Mutating a minibinder against BioC

The target is the biotin synthesis protein BioC from Succinatimonas.

Target sequence: MKTRLLKGTAQDTLKVVFLGFGQDLTPFFSLKLSSDTLFVYDYEDDSADFGVIYKYEKYDVIAWSLGVMMADIFVSKTERKPRKMIAINGTPFGVNSEKGVDSALYQATLANLSEDNMMRFYRRMCGRGQEFIAFSKVKPLRSIDSFKNELIFLAGKSASHCPGENIWDEAFIGLKDAIIAPLNQERGWRDLALNVVKLDVSHYSAQFFKEKLE

Starting binder sequence: SEERRRRDERIVEVLIEVQQAVDDKLDRMDEEHEEDGGDNEELEEEIEEFAQEAFDILLYYMELFRRADGDTLEGIIEEYRERIAALLRRFQ

Predicted starting complex, target first:
Amino acid sequence: MKTRLLKGTAQDTLKVVFLGFGQDLTPFFSLKLSSDTLFVYDYEDDSADFGVIYKYEKYDVIAWSLGVMMADIFVSKTERKPRKMIAINGTPFGVNSEKGVDSALYQATLANLSEDNMMRFYRRMCGRGQEFIAFSKVKPLRSIDSFKNELIFLAGKSASHCPGENIWDEAFIGLKDAIIAPLNQERGWRDLALNVVKLDVSHYSAQFFKEKLE
Amino acid sequence: SEERRRRDERIVEVLIEVQQAVDDKLDRMDEEHEEDGGDNEELEEEIEEFAQEAFDILLYYMELFRRADGDTLEGIIEEYRERIAALLRRFQ
């Protein structure tokens, strides 16, 4: 997996952002970050170095989509626990037909992967045409092989991961999420003790990231 | 089991088929919106209604597929196809 540190205004707290499937920094590069922010993305292997977190007094985690499962895995293995853990439009279960991304939908995406179908994925992710037009101007710059490797890697992690206890402070569920059914997200978070907040947003919300990162 | 694997493969085949039909229609509606200059609020609402209804139908049938046994799965698949075909006709 890849990491990229972007500098913000404040330097005493780090934000660690676990992005979803099919993402890179391109959509996020223009944010006016309030804190130094480490983006985590492109989950093709376990090779990322998180040593930069030790340069900060404390850090918060914000995780999106299948990045929620990856953040859960990360926190379960790290000695240095985050101050705050926030999730949006994902669960620690990852690929799970009751509590995460539906397994049959996941396999359909993997089996039919192409440039056109990635654009169709981004269209569904954005929900609205205006959001998709804006996202398309800053779409991720990744290859089809990279997307395939990521789907295979994330499915493997999902098969072996048991969600941690008492990790997550807040979970935000987008009521218009067309990638991970809101009901699956509700079921996934019901078994975990945290504050759950429902929002009238799609799977991707540019406004959510502005509110949390700017 | 082999029966479960074949059932899952059948569901995936149906999802690819239906999702392609829905996405083809959505692409045509988005293209029409762009040709109108991208500021047609009625067309925008129509596109959102189509996308939301297609997704609501998908979610309903995903729950049924998960609970179906081998004797009822094909009937549920045919019902799903019929619901999507009817939706596509409403938005011609």
């Amino acid at each position: 997996m890849k990491t990229r540190l972007l500098k913000g205004t404040a330097q005493d707290t780090l934000k660690v952002v676990f992005l979803g499937f099919g993402q890179d920094l391109t959509p996020f590069f223009s944010l006016k970050l309030s804190s130094d922010t480490l983006f985590v993305y492109d989950y093709e292997d376990d090779s990322a170095d998180f040593g930069v977190i030790y340069k900060y007094e404390k850090y918060d985690v914000i995780a999106w989509s299948l990045g929620v499962m990856m953040a859960d895995i990360f926190v379960s293995k790290t000695e240095r626990k985050p101050r705050k853990m926030i999730a949006i439009n994902g669960t620690p279960f990852g690929v799970n037909s009751e509590k995460g991304v539906d397994s049959a939908l996941y396999q359909a995406t993997l089996a039919n992967l192409s440039e056109d179908n990635m654009m169709r994925f981004y269209r569904r992710m954005c929900g609205r045409g205006q959001e998709f037009i804006a996202f398309s101007k800053v779409k991720p710059l990744r290859s089809i092989d990279s997307f395939k490797n990521e789907l295979i890697f994330l499915a493997g992690k999902s098969a072996s991961h048991c969600p941690g206890e008492n990790i997550w402070d807040e979970a935000f569920i987008g009521l218009k999420d067309a990638i991970i059914a809101p009901l699956n997200q509700e079921r996934g978070w019901r078994d975990l003790a945290l504050n759950v907040v429902k929002l009238d947003v799609s799977h991707y919300s540019a406004q959510f990231f502005k509110e949390k990162l700017e | 089991s082999e029966e479960r694997r074949r059932r899952d493969e059948r569901i995936v085949e149906v999802l690819i088929e239906v999702q392609q039909a829905v996405d083809d229609k959505l692409d045509r509606m988005d293209e029409e919106h762009e040709e109108d200059g991208g500021d047609n609020e009625e067309l925008e609402e129509e596109i959102e209604e189509f996308a939301q209804e297609a997704f609501d139908i998908l979610l309903y049938y995903m729950e049924l597929f998960r609970r179906a046994d081998g004797d009822t799965l094909e009937g549920i698949i045919e019902e799903y196809r019929e619901r999507i075909a009817a939706l596509l006709r409403r938005f011609q």

Every structure and every effect on binding described here comes from a computer prediction of the interface, not from a measurement.

Q: What does Q19Y+R66T, one mutation in each of the binder's first two helices, do to the starting design?

A: It is predicted to diminish binding greatly. Binder Gln19 only grazes target Leu105 and Arg124, while binder Arg66 lies against target Ser97 and forms a salt bridge with Glu98. The mutant cannot be placed reliably on the target, so no new contacts explain the drop. The starting design remains the current lead.

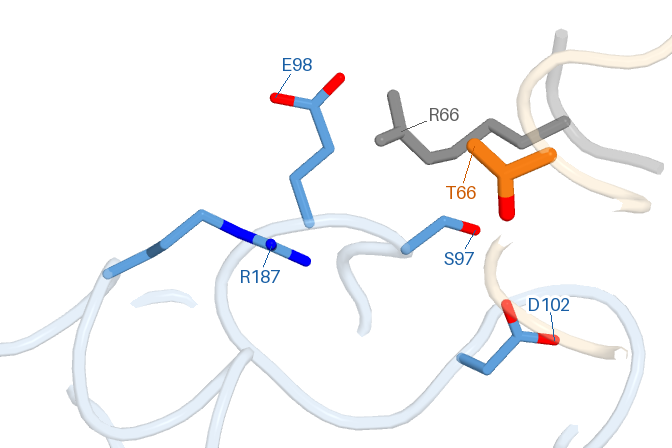
R66T near target Ser97, Glu98 and Arg187, with the old side chain gray, the new one orange and target residues blue. In every panel, a dashed line is a polar contact in that particular model; the text counts only contacts that most of the models share.

Q: How does D24G+L26F, both in helix 1, fare?

A: This pair is also predicted to diminish binding sharply, and is dropped. Gly24 gives up the binder aspartate's salt bridge to target Arg120, while Phe26 rests on target Arg123 as leucine did. Glycine may also loosen the helix, though this round cannot separate the two mutations.

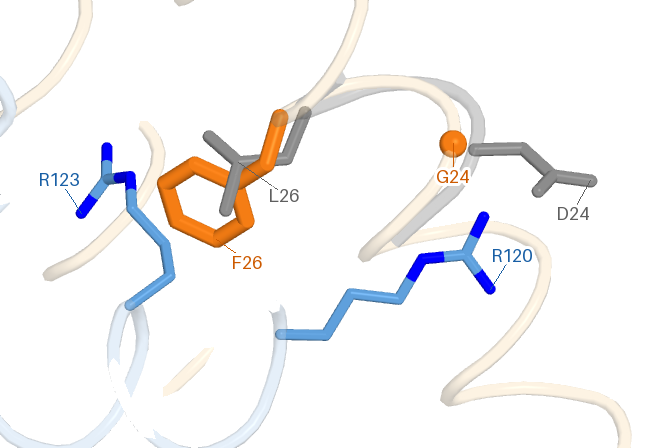
D24G+L26F beside target Arg120 and Arg123.

Q: What about F55R+M62L in helix 2?

A: It is predicted to boost binding, and becomes the current lead. Binder Phe55 lay against target Asp177 and Ala178. Arg55 touches target Lys176 and Ala178 and hydrogen bonds to the backbone of Leu175 and Lys176, which a phenyl ring cannot do. Binder Leu62 settles against target Asp102, which methionine only skimmed. Either change could account for the gain, which comes even though binder Glu48 leaves target Arg128.

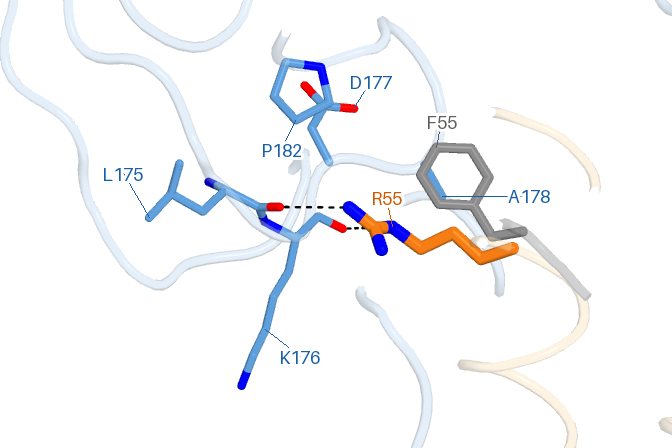
F55R with target Leu175, Lys176, Asp177 and Ala178.

Q: Suppose the binder takes two new acids, Q19E+R55D. What follows?

A: Binding is predicted to diminish, so the lead stands. Binder Glu19 hardly reaches the target. Asp55 abandons the target backbone for salt bridges with Arg120 and Arg124, and the binder shifts, costing its Asp23 and Asp27 their earlier salt bridges. The new acid may be competing for arginines that helix 1 already uses.

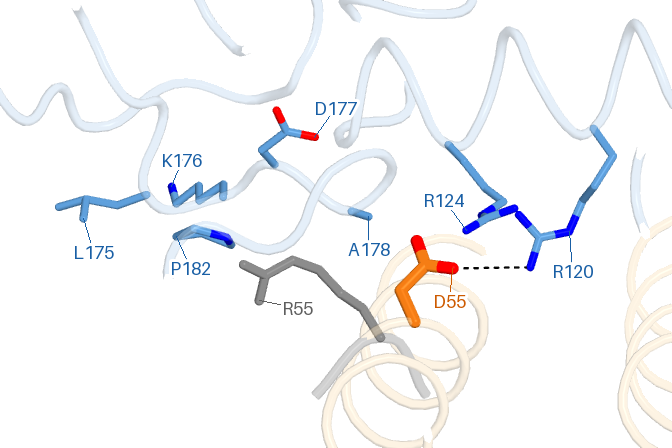
R55D with target Arg120, Arg124, Lys176 and Ala178.

Q: Where does L15M+L62K leave the design?

A: It is predicted to diminish binding severely, and is set aside. In the current lead, binder Leu15 sits on target Ala104 and Leu105, and binder Leu62 on target Asp102. Lysine might seem a natural partner for that aspartate, but the mutant has no dependable modelled position, so the cause stays unclear.

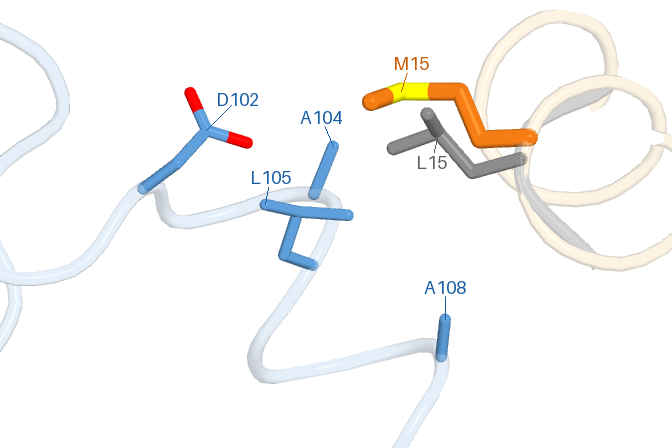
L15M beside target Ala104, Leu105 and Ala108.

Q: What comes of E48D+L59F, a shorter acid and a larger hydrophobic residue in helix 2?

A: Together they are predicted to boost binding. Binder Asp48 forms a salt bridge with target Arg128, where the lead's glutamate had no lasting contact. Binder Phe59 spreads over target Ala178, Ala181 and Pro182, whereas leucine reached only Ala181; a broad ring plausibly suits these small nonpolar residues. Binder Glu34 and Glu44 also pick up target Ile133 and Arg128, respectively. Both mutations join F55R+M62L in the current lead.

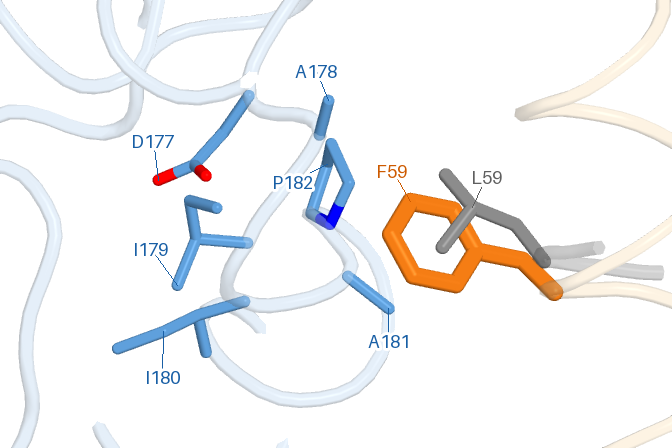
L59F with target Ala178, Ala181 and Pro182.

Q: How does the binder respond to losing two acids in E44M+E82A?

A: Predicted binding is about the same, and the lead is kept. Binder Met44 trades the salt bridge with target Arg128 for contact with Gly129 and Gln130, perhaps an even exchange. Binder position 82, in helix 3, has no steady partner on the target either way.

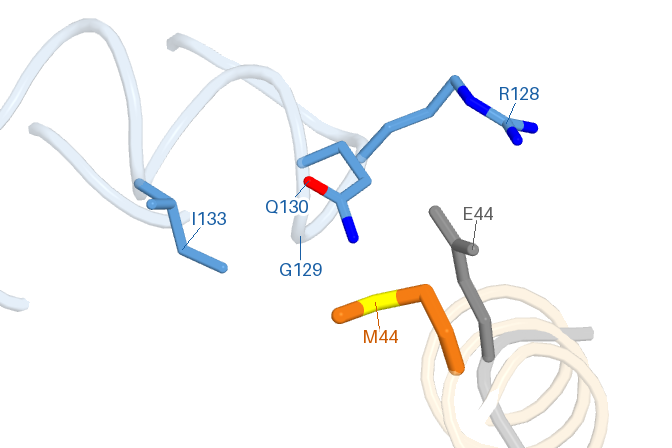
E44M near target Arg128, Gly129 and Gln130.

Q: And L15I+L26Y in helix 1?

A: The pair leaves predicted binding essentially level, and is not adopted. Binder Ile15 keeps target Ala104 and Leu105 and adds Ala108, while binder Tyr26 takes over leucine's contact with target Arg123. Since a ring is tolerated here, D24G looks the likelier cause of the loss with D24G+L26F.

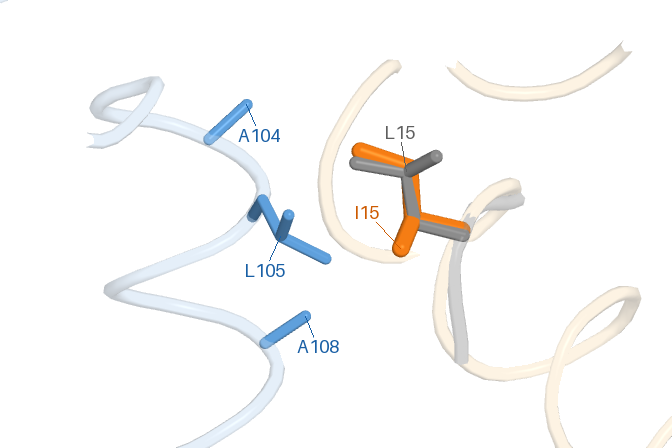
L15I with target Ala104, Leu105 and Ala108.

Q: What do two aromatic residues, E34W+L62Y, bring?

A: They are predicted to diminish binding, and are discarded. Binder Trp34 touches target Ile133 just as glutamate did. Binder Tyr62 goes beyond leucine's simple contact with target Asp102, hydrogen bonding to both Asp102 and Ser97. These added bonds do not explain the decline, and they show that a busier interface need not be a better one.

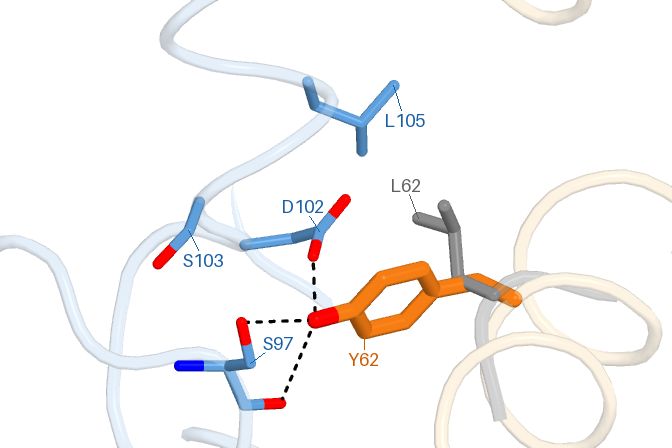
L62Y beside target Ser97 and Asp102.

Q: What happens when neighbouring aspartates change in D23W+D24Q?

A: Little changes in predicted binding, so the lead holds. Binder Trp23 lies across target Asn117, Arg120 and Arg124 instead of pairing its charge with Arg124, and binder Gln24 only brushes its former salt-bridge partner, target Arg120. Arginines often stack against aromatic rings, which may make up for the lost ion pairs.

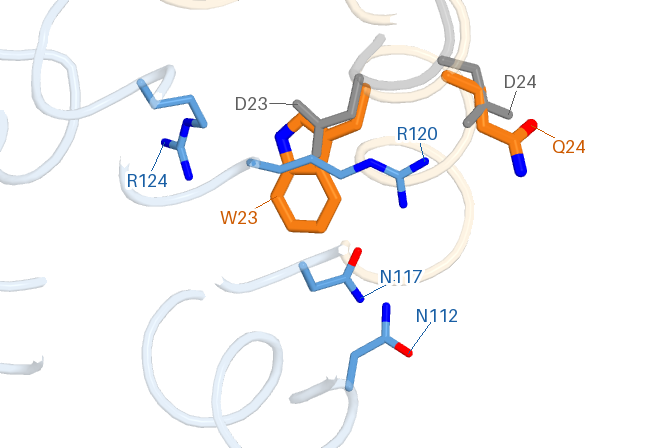
D23W+D24Q with target Asn117, Arg120 and Arg124.

Q: How does E34A+E44M compare with the current lead?

A: It is predicted to bind about equally well, and is not carried forward. Binder Ala34 no longer reaches target Ile133, and binder Met44 again leaves target Arg128 for Gly129. Neither glutamate's contact appears essential.

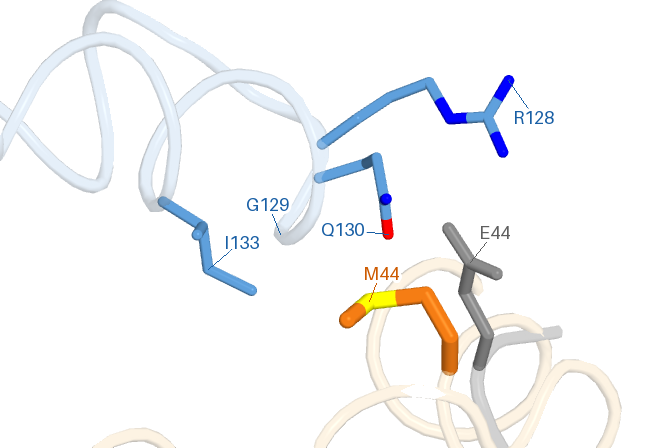
E44M with target Arg128, Gly129 and Ile133.

Q: What is the effect of L15Y+R55W?

A: No real change in binding is predicted, and the lead stays. Binder Tyr15 retains target Leu105 and swaps Ala104 for Ala108. Binder Trp55 loses the hydrogen bond to the target's Lys176 backbone but meets Arg124, Gly127 and Ala178, so new surface contact may stand in for that bond.

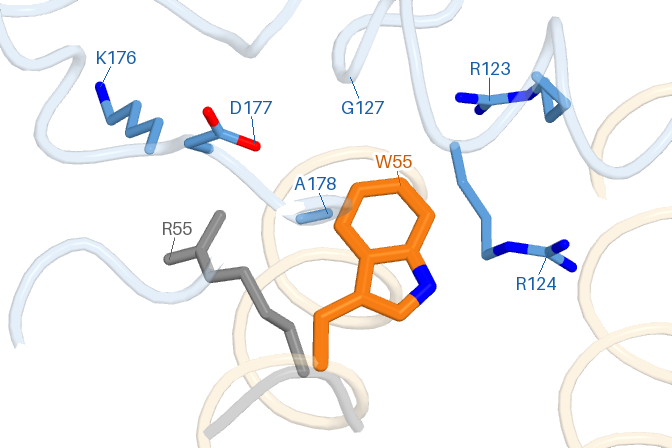
R55W near target Arg124, Gly127, Lys176 and Ala178.

Q: How about Q19V+D30W in helix 1?

A: Predicted binding holds steady, with no change of lead. Binder Val19, like glutamine, scarcely meets the target. Binder Trp30 gives up the salt bridge to target Arg123 but stays against that residue and extends to Gly129, Phe132 and Ile133. This nonpolar contact may offset the missing charge.

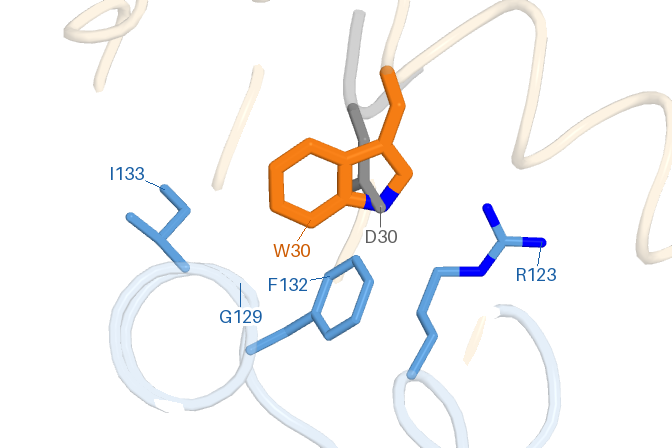
D30W with target Arg123, Gly129, Phe132 and Ile133.

Q: What does Q20G+D30F do in the same helix?

A: It too is neutral for predicted binding, and is left behind. Binder Phe30 exchanges the salt bridge for the same target patch that tryptophan covered. Binder Gly20 loses only glancing contacts with target Asn112 and Arg120, so glycine is evidently not costly everywhere in this helix.

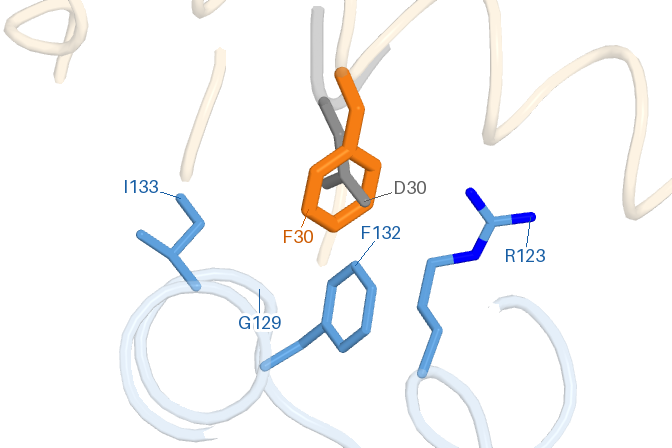
D30F beside target Arg123, Gly129, Phe132 and Ile133.

Q: What if a larger ring accompanies a charge reversal, in L26W+R55E?

A: Binding is predicted to stay much as it is, and so does the lead. Binder Trp26 adds target Arg124 to leucine's contact with Arg123. Binder Glu55 loses target Lys176 and keeps only Ala178. Negative charge at this position is therefore unlikely to be the whole explanation for Q19E+R55D.

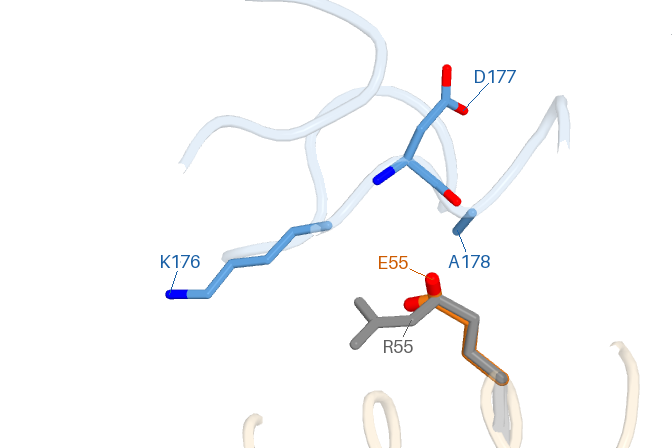
R55E with target Lys176, Asp177 and Ala178.

Q: How do two smaller residues, E34G+R55V, perform?

A: They make no clear difference to predicted binding, and are not kept. Binder Gly34 lets go of target Ile133, and binder Val55 touches target Ala178 without arginine's backbone hydrogen bond. Arg55 thus seems replaceable in this lead, although it arrived in a favourable round.

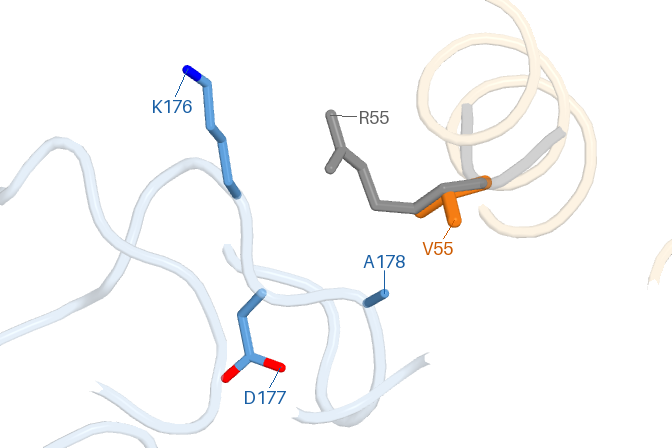
R55V near target Lys176, Asp177 and Ala178.

Q: What results from D27L+D30Y?

A: This pair is predicted to diminish binding, and is rejected. Binder Leu27 loses the salt bridge to target Arg120 and leans on Arg123. Binder Tyr30 loses its own salt bridge to target Arg123 but hydrogen bonds to the backbone of Gly127 and Gly129. Since other rings are tolerated at binder position 30, suspicion falls on D27L, or on removing both acids together.

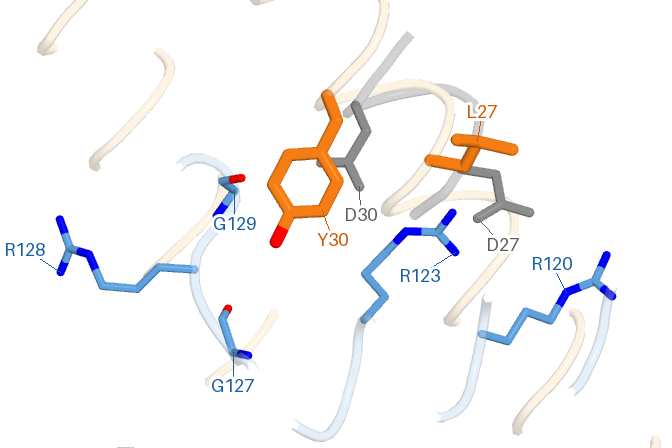
D27L+D30Y with target Arg120, Arg123, Gly127 and Gly129.

Q: And Q20D+D48N, which adds an acid to helix 1 and removes one from helix 2?

A: Predicted binding is roughly unchanged, and the lead remains. Binder Asp20 turns a faint contact with target Asn112 into a hydrogen bond. Binder Asn48 still rests on target Arg128 but without the salt bridge, so gain and loss may cancel.

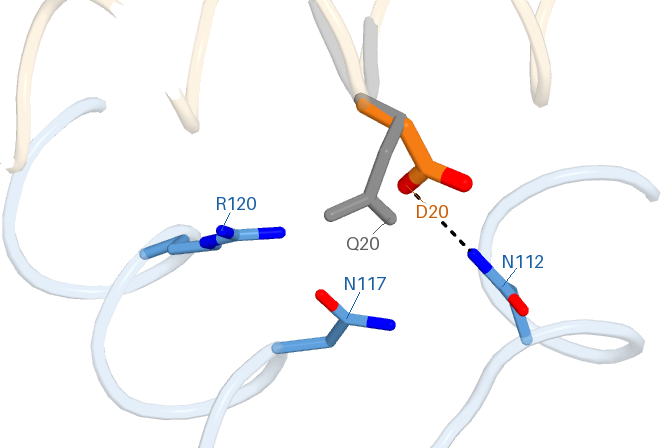
Q20D beside target Asn112, Asn117 and Arg120.

The best design overall carries E48D+F55R+L59F+M62L. These mutations are predicted to boost binding greatly over the start, and the interface is modelled with confidence.

Final binder sequence: SEERRRRDERIVEVLIEVQQAVDDKLDRMDEEHEEDGGDNEELEEEIDEFAQEARDILFYYLELFRRADGDTLEGIIEEYRERIAALLRRFQ

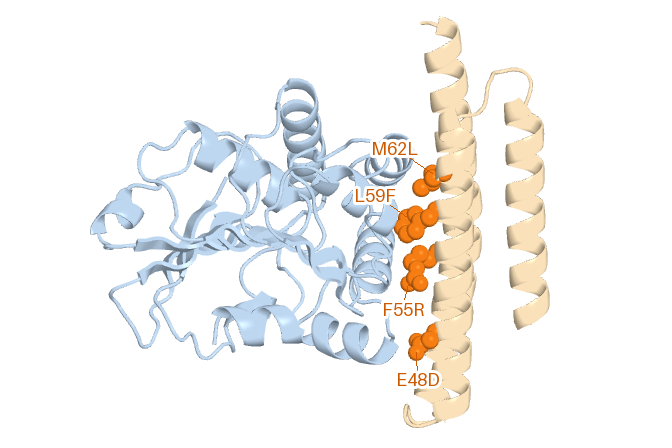
The whole final complex, with the target pale blue, the binder pale orange and the side chains that differ from the start as orange spheres.

On binder helix 1, the predictions favor hydrophobic residues at positions 12, 15 and 16 against the target's Ala104, Leu105 and Ala108 patch. Further along, they favor acids at binder positions 23, 24, 27 and 30 facing target Arg120, Arg123 and Arg124, with leucine at 26. Aromatic rings can serve at binder positions 23, 26 or 30, but bring no clear gain.

On binder helix 2, they favor Phe59 over target Ala178, Ala181 and Pro182, together with Asp48 near target Arg128. They also favor Leu62 against target Asp102, together with Arg55 at the target's Lys176 loop. Both gains come from pairs, so no single mutation earns the credit. Binder position 55 also accepts tryptophan, glutamate or valine, and positions 34, 44 and 48 can do without their charge.

The changes to avoid, each seen only alongside another mutation, are lysine or tyrosine at binder position 62, glycine at 24, leucine at 27, aspartate at 55, and the combination Q19Y+R66T.